# A nanobody against a bacterial kinase, mutation by mutation

The starting design was a nanobody (VHH) that lay with its CDR3 loop along a strand of a bacterial kinase and its CDR2 against a neighbouring helix. All structures and binding outcomes described here were computed, not measured.

Target sequence, possibly a single domain of the kinase: MHIHLTRDSVAAGDDADAPHAGTATLPDGLDAPAALTALGLPRPRLPLIGGGLATWVVRAADGTPLAVLAQQWPRPRPLPAWQGPLDRLAGADGTVRLHVEYRRQLDPEAEYQRLLPG

Starting nanobody: QVQLVESGGGLVQAGGSLRLSCAASGFTSGISAMGWYRQAPGKQRELVAAIFIDGYIDYADFVKGRFTISRGNAKNTVYLQMNSLSVEDTAVYYCATVLYSARTNDANAYWGQGTQVTVSS

Here is the predicted structure of the unmutated complex.
Amino acid sequence: MHIHLTRDSVAAGDDADAPHAGTATLPDGLDAPAALTALGLPRPRLPLIGGGLATWVVRAADGTPLAVLAQQWPRPRPLPAWQGPLDRLAGADGTVRLHVEYRRQLDPEAEYQRLLPG
Amino acid sequence: QVQLVESGGGLVQAGGSLRLSCAASGFTSGISAMGWYRQAPGKQRELVAAIFIDGYIDYADFVKGRFTISRGNAKNTVYLQMNSLSVEDTAVYYCATVLYSARTNDANAYWGQGTQVTVSS
């Protein structure tokens, strides 16, 4: 499975390397938390924020929220739109495209609840 | 050159046990995951078990508590203890690792050559 991944910048100095693109080739069949962890999410791919708190949302190419991440959490927390293996999200060219949105210090539990369908 | 060296495969009677080992070497990036896949003749390769840098473990449903994945003290070695083996477990078992490079933000899977596990009735 081929993956293209970007993330938001967290500060002006970080913006120099935007969009922080990376590529990956992962084994098929990993569930969502496993695939994100193998991609280094949240650690070590996401920068550490002073104070130990940061919230992020993983989005598909069409903007669909797939998971919430927090610097203070040990693992990603998938949203209901992400069911089954990550490779199901591949576009027409066979590539899965993900973007990690920075949500600053917003409460990650509140963000998760806000993003549940409704 | 990234190298994965597998061992522990072989022939075993149904109900028996085997322990697979895999050691990774030749890498400059961090290991984000290590695990085992298997492929039986005429079937697609399927996940058996994976262990991640944060200690999370993912088992395929068919494992049903029979197999245990663990990491060696050196963190570049993974083991698969397989108990209560049945004929349906007969396959080539492949070690896989995912390496993450902070330098390039790339993550890539690497595969061993495979070890045959054969369970006789």

Numbering runs sequentially along each chain and follows no antibody scheme. Binder residues Asp106 to Ala109 hydrogen-bonded to the target strand at Thr23 and Thr25, while binder Phe52 rested on the target helix at Ala34, Thr37 and Ala38. Each trial mutated the baseline, meaning the best design up to that point.

## CDR3 and its neighbouring loops

Trial 1, p.Asn105Gln/p.Asn108Tyr, replaced asparagines that hydrogen-bonded to target Arg45 and Thr25, respectively. It ranked about level with the baseline and was set aside. In a shifted pose, binder Tyr108 found no lasting partner. Binder Gln105 touched target His20 and kept the Arg45 bond, probably because that bond used the binder's backbone.

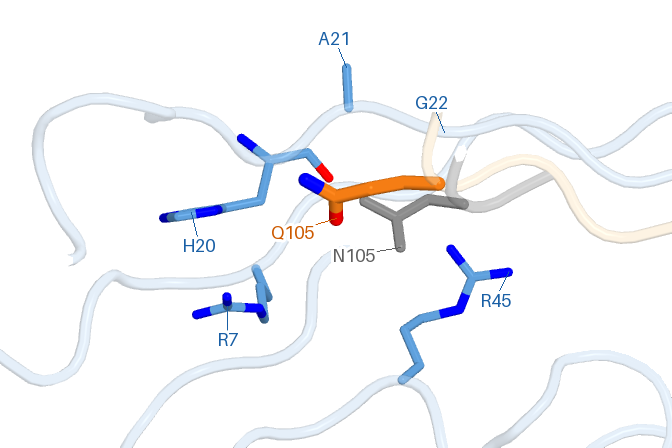
Mutation p.Asn105Gln near target His20 and Arg45, with the old side chain gray, the new one orange and target residues blue. Only one of the repeated predictions is pictured each time, with dashes for its possible hydrogen bonds; a bond that most other predictions lack is treated as absent in the text.

In trial 2, p.Asp54Trp/p.Tyr100Val changed an aspartate salt-bridged to target Arg75 and a tyrosine lying on target Pro44 and Arg45. The variant ranked far lower and could not be placed reliably. Losing either the charge pair or the ring's broad surface may have been responsible.

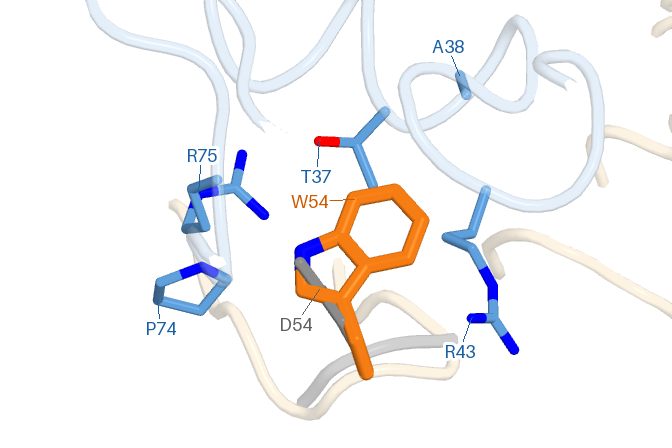
Mutation p.Asp54Trp, overlaid on the earlier pose, near target Arg43 and Arg75.

Trial 3, p.Ser29Phe/p.Val98Thr, altered a CDR1 serine with no stable contact and a valine against target Leu26 and Pro27. The ranking hardly moved, so the baseline stayed. Binder Phe29 remained unengaged, and Thr98 only grazed target Thr37 and Ala38. As the pose shifted, new framework contacts may have offset those lost.

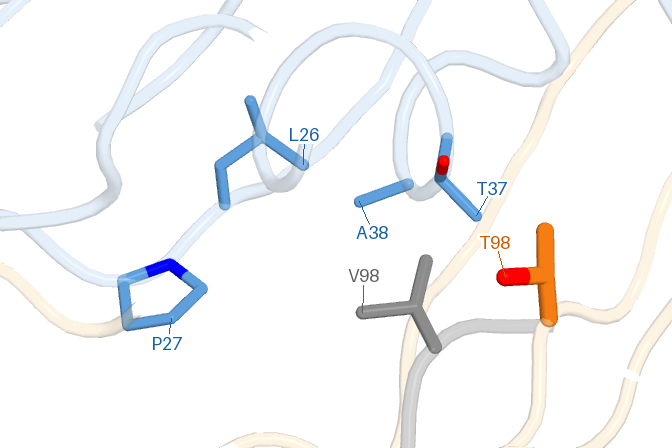
Mutation p.Val98Thr with target Leu26, Pro27, Thr37 and Ala38.

Trial 4, p.Asn105Gln/p.Ala109Trp, changed the partner of target Arg45 and an alanine that paired with target Thr25 and touched Leu26 and Pro27. It ranked far lower, without a dependable pose. Since Gln105 had been tolerated in trial 1, the bulky tryptophan was the likelier cause.

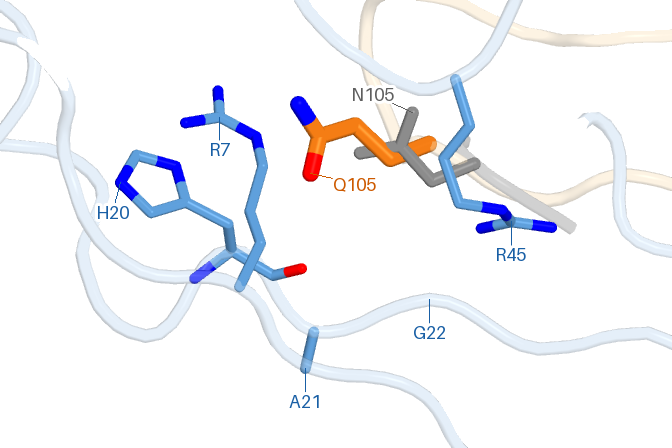
Mutation p.Asn105Gln beside target His20, Ala21 and Arg45.

Trial 5, p.Leu99Ile/p.Asn105Gly, altered a leucine lacking any regular contact and, again, the asparagine bonded to target Arg45. This design ranked higher and became the baseline. Binder Ile99 stayed unengaged, while Gly105 kept the backbone bond. The nanobody shifted: its Ser32 left target Ala38, its Tyr37 moved from target Pro27 to Ala34, and its framework Gln44 and Arg45 reached target Asp31 and Gly29. Glycine's flexibility may have helped the loop settle, though neither mutation was tested alone.

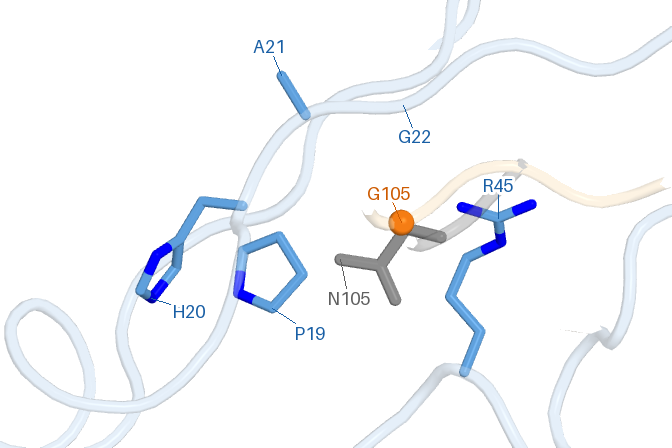
Mutation p.Asn105Gly near target Pro19, Gly22 and Arg45.

## Along the target strand

Trial 6, p.Val98Tyr/p.Thr104Tyr/p.Ala107Tyr, replaced a valine now on target Ala38, a threonine skimming target Pro19, Ala21 and Gly22, and an alanine backbone-paired with target Thr23. The result ranked far lower and had no trustworthy pose. Three added rings plausibly crowded the interface.

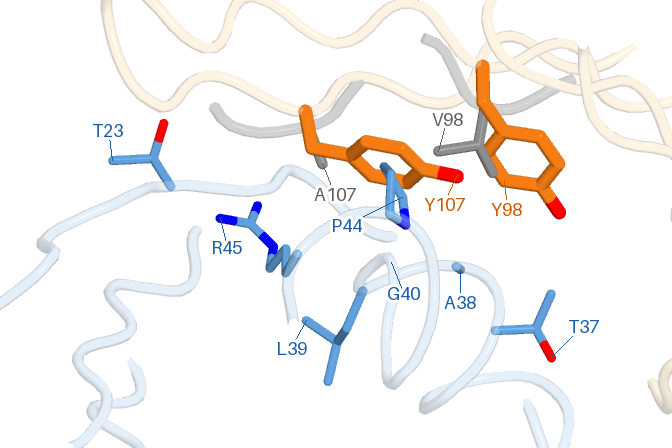
Mutations p.Val98Tyr/p.Ala107Tyr with target Thr23, Ala38 and Leu39.

In trial 7, p.Tyr100Gln/p.Asp106Ser changed the ring on target Pro44 and Arg45 and the aspartate hydrogen-bonded to target Thr23. It ranked far below the baseline. Binder Gln100 merely brushed target Pro44, and Ser106 made only glancing contact with the strand, suggesting that both anchors had loosened.

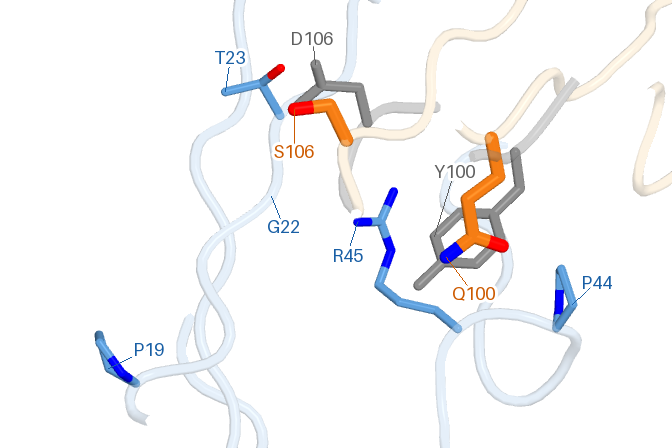
Mutations p.Tyr100Gln/p.Asp106Ser with target Thr23, Pro44 and Arg45.

Trial 8, p.Thr104Gln/p.Asp106Leu, changed that same aspartate and the threonine near target Pro19. The design ranked far lower, and its placement was uncertain. A leucine side chain cannot hydrogen-bond, so losing the hold on target Thr23 was a reasonable explanation.

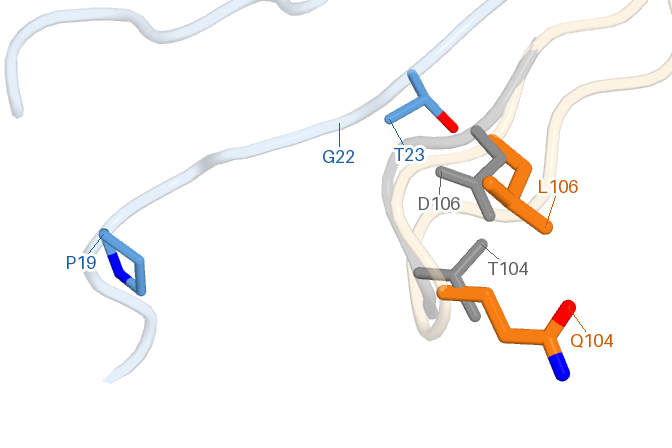
Mutations p.Thr104Gln/p.Asp106Leu beside target Pro19, Gly22 and Thr23.

Trial 9, p.Ala102Arg/p.Ala107Val, enlarged two alanines, one grazing target Pro19 and the other paired with target Thr23. It ranked higher, and both mutations were carried forward. Binder Val107 preserved the backbone pairing and packed against target Leu39, while Arg102 lightly touched target Asp17, Ala18 and Pro19. Modest hydrophobic filling may have helped, as might a positive charge near the aspartate, although no salt bridge appeared.

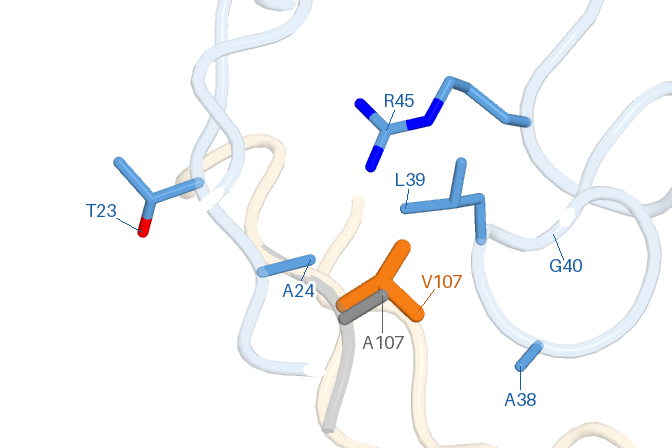
Mutation p.Ala107Val with target Thr23, Ala24 and Leu39.

## The target helix and the arginine-bearing loops

Trial 10 was p.Asp54Asn/p.Arg103Leu/p.Gly105Ser. By now the aspartate formed a salt bridge with target Arg43, the arginine skimmed target Pro19, and the glycine bonded to target Arg45. The variant ranked far lower, with no reliable pose. Lost charge pairing or reduced loop flexibility could have accounted for this.

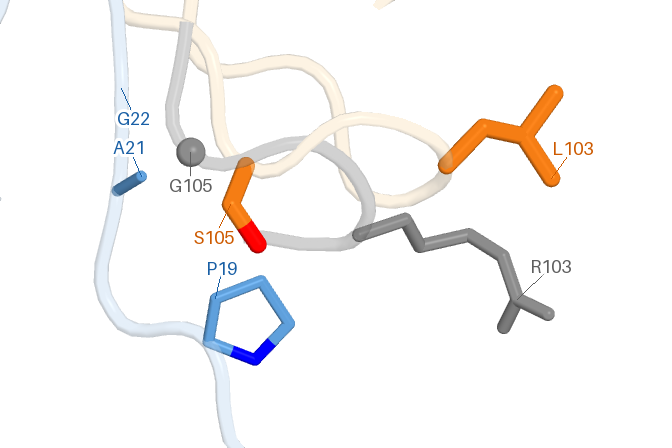
Mutations p.Arg103Leu/p.Gly105Ser near target Pro19, Ala21 and Gly22.

In trial 11, p.Val98Asn/p.Asp106Lys replaced the valine on target Ala38 and the aspartate holding target Thr23. It ranked lower. Binder Asn98 hydrogen-bonded to the backbone of target Thr37 and Ala38, but Lys106 scarcely reached target Thr23. The loss at the strand apparently outweighed any gain at the helix.

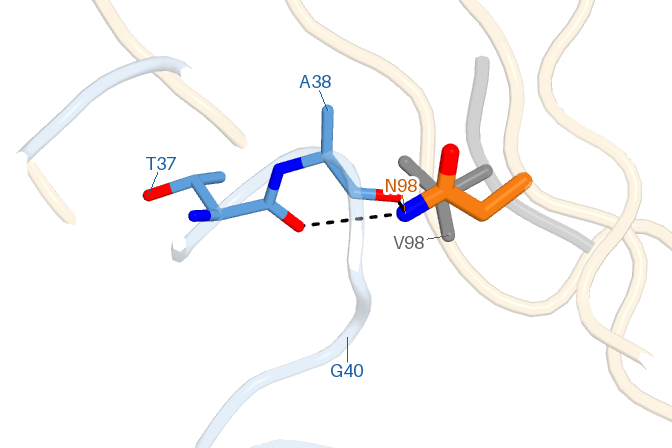
Mutation p.Val98Asn beside target Thr37, Ala38 and Gly40.

Trial 12, p.Ala50Tyr/p.Tyr100Asp/p.Arg103Ser, changed the tyrosine on target Pro44 and Arg45, plus an alanine and an arginine lightly touching target Thr37 and Pro19, respectively. A far lower ranking followed, and no pose could be trusted. Aspartate might seem a natural partner for target Arg45, but the site probably needed nonpolar surface; added bulk at binder position 50 was another suspect.

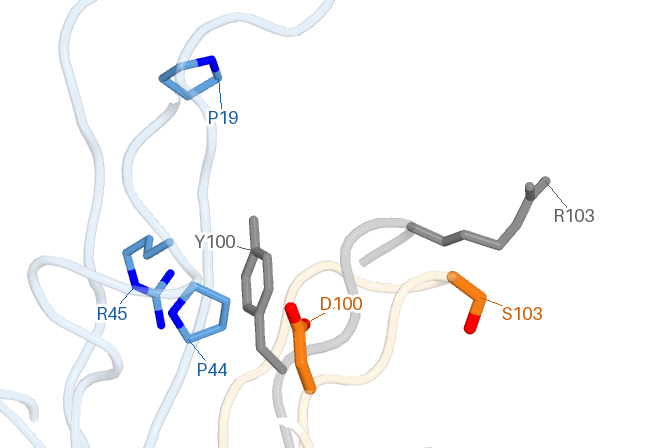
Mutations p.Tyr100Asp/p.Arg103Ser with target Pro19, Pro44 and Arg45.

Trial 13, p.Val98Asn/p.Tyr100Leu/p.Ala109Leu, replaced the same tyrosine, the valine on target Ala38, and an alanine that now only grazed that residue. The combination ranked higher and became the baseline. Binder Asn98 again bonded to the backbone of target Thr37 and Ala38, Leu100 maintained the tyrosine's contacts, and Leu109 settled against target Ala38, although binder Val107 lost its packing on target Leu39. Backbone groups near a helix end often lack partners, so an amide supported by nearby nonpolar packing plausibly suited this spot.

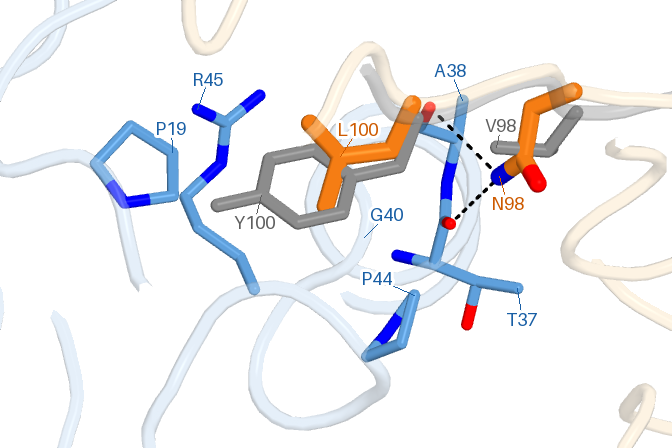
Mutations p.Val98Asn/p.Tyr100Leu with target Thr37, Ala38, Pro44 and Arg45.

Trial 14, p.Asp58Tyr/p.Asn98Leu/p.Leu109Tyr, changed an aspartate now salt-bridged to target Arg75 and both new helix contacts. It ranked far lower. Binder Tyr58 lay on target Ala34 and Thr37, Tyr109 met target Leu26, and Leu98 hardly touched target Ala38. The new packing seemingly could not repay the lost salt bridge, hydrogen bonds and framework contacts.

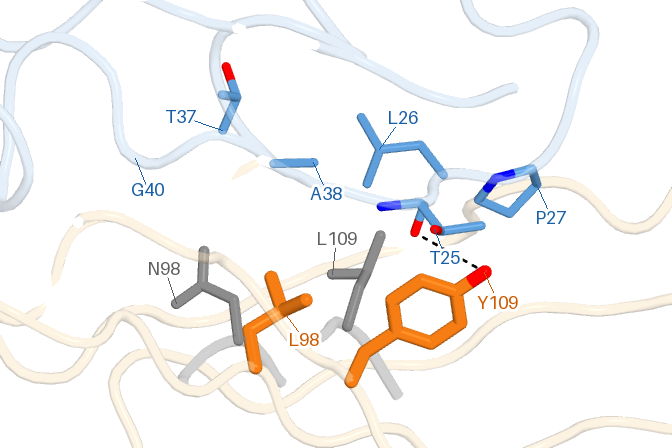
Mutations p.Asn98Leu/p.Leu109Tyr near target Leu26, Thr37 and Ala38.

In trial 15, p.Asp58Trp/p.Leu100Glu/p.Gly105Asn altered the partner of target Arg75, the leucine on target Pro44 and Arg45, and the glycine bonded to that latter arginine. This variant ranked far lower and gave no convincing pose. Removing a salt bridge and putting charge at a packing position were both possible causes.

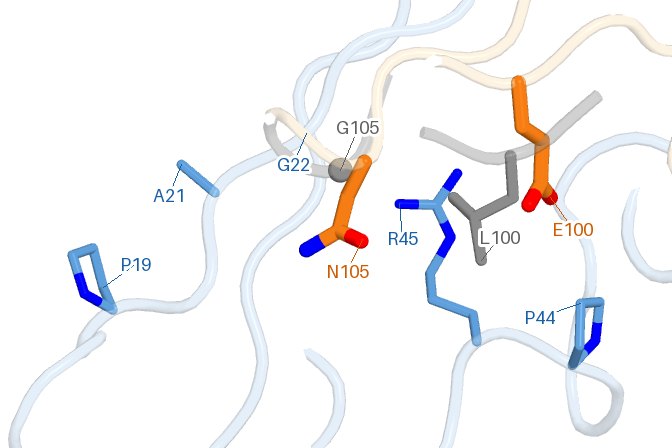
Mutations p.Leu100Glu/p.Gly105Asn with target Pro19, Pro44 and Arg45.

## Where strand, helix and loops meet

Trial 16, p.Tyr59Arg/p.Leu109Tyr, replaced a tyrosine brushing target Arg75 and the leucine on target Ala38. The pair ranked lower. Yet binder Arg59 made a backbone hydrogen bond to target Arg75, and Tyr109 covered target Leu26, Pro27 and Ala38. These contacts did not explain the decline.

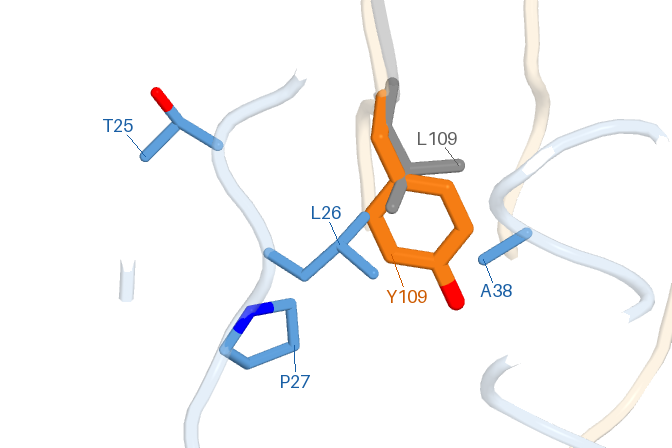
Mutation p.Leu109Tyr beside target Leu26, Pro27 and Ala38.

Trial 17, p.Tyr56Glu/p.Val107Tyr, changed a tyrosine that lay on target Arg43 and bonded to the backbone of target Pro74, along with the valine paired with target Thr23. It ranked far lower. Binder Glu56 retained only the Arg43 contact, while Tyr107 kept its pairing and spread over target Ala38 to Gly40, Pro44 and Arg45. Binder Asp58, Asn98 and Leu100 each lost an interaction, suggesting that the ring may have displaced better contacts.

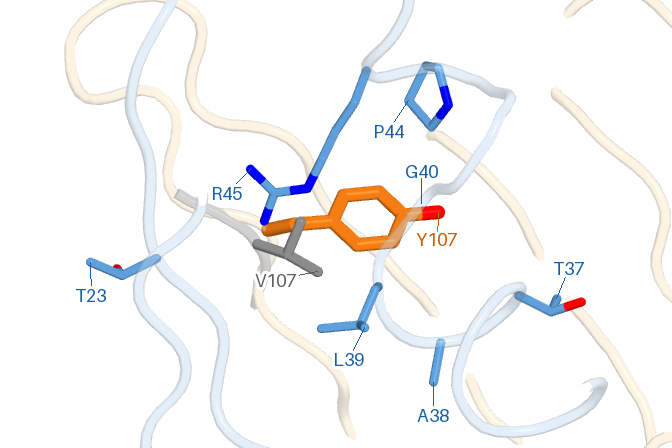
Mutation p.Val107Tyr with target Thr23, Leu39, Pro44 and Arg45.

Trial 18, p.Arg102Val/p.Gly105Asn, replaced the arginine skimming target Asp17 to Pro19 and the glycine bonded to target Arg45. It ranked below the baseline. Binder Val102 had no persistent contact, whereas Asn105 kept the backbone bond. Lost charge or flexibility may have mattered.

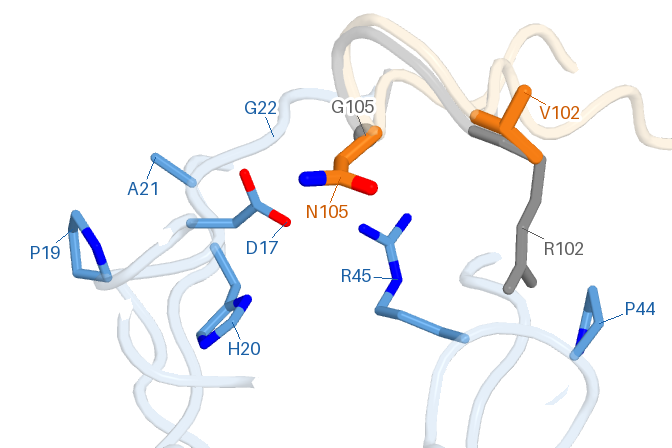
Mutations p.Arg102Val/p.Gly105Asn near target Asp17, Pro19 and Arg45.

## The whole interface

The best design came from trial 13 and carried p.Val98Asn/p.Leu99Ile/p.Tyr100Leu/p.Ala102Arg/p.Asn105Gly/p.Ala107Val/p.Ala109Leu. It ranked far higher than the start, and its interface was predicted with moderate confidence.

Final nanobody: QVQLVESGGGLVQAGGSLRLSCAASGFTSGISAMGWYRQAPGKQRELVAAIFIDGYIDYADFVKGRFTISRGNAKNTVYLQMNSLSVEDTAVYYCATNILSRRTGDVNLYWGQGTQVTVSS

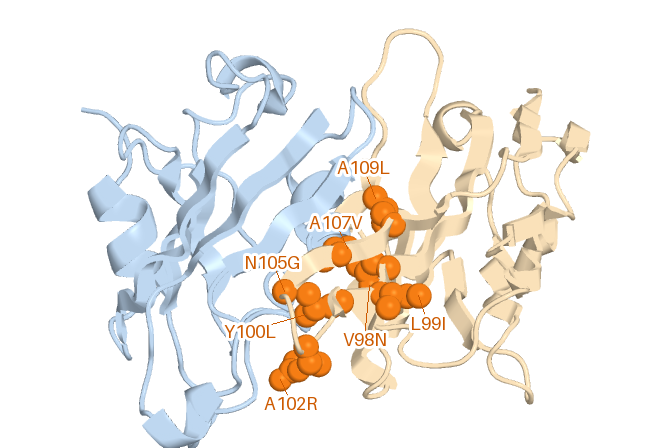
The final complex, with the target pale blue, the binder pale orange and side chains that differ from the start as orange spheres.

Because mutations always came in groups, preferences at single positions remained inferences. Along the strand, the predictions favored binder Asp106 hydrogen-bonding to target Thr23, flanked by a flexible Gly105 and a compact Val107. At the helix, they favored an amide at binder position 98 and leucine at 109. Target Pro44 and Arg45 were best matched by a sizeable uncharged packing residue, leucine or tyrosine, at binder position 100.

The favored design also kept binder Asp54 and Asp58 opposite target Arg43 and Arg75, binder Phe52 and Tyr56 on target Arg43, and the framework against target Gly29 to Asp31. The predictions argued against giving up those acidic partners or Asp106, placing an acid at binder position 100, or putting aromatic rings at 107 or 109, even where a ring added contacts.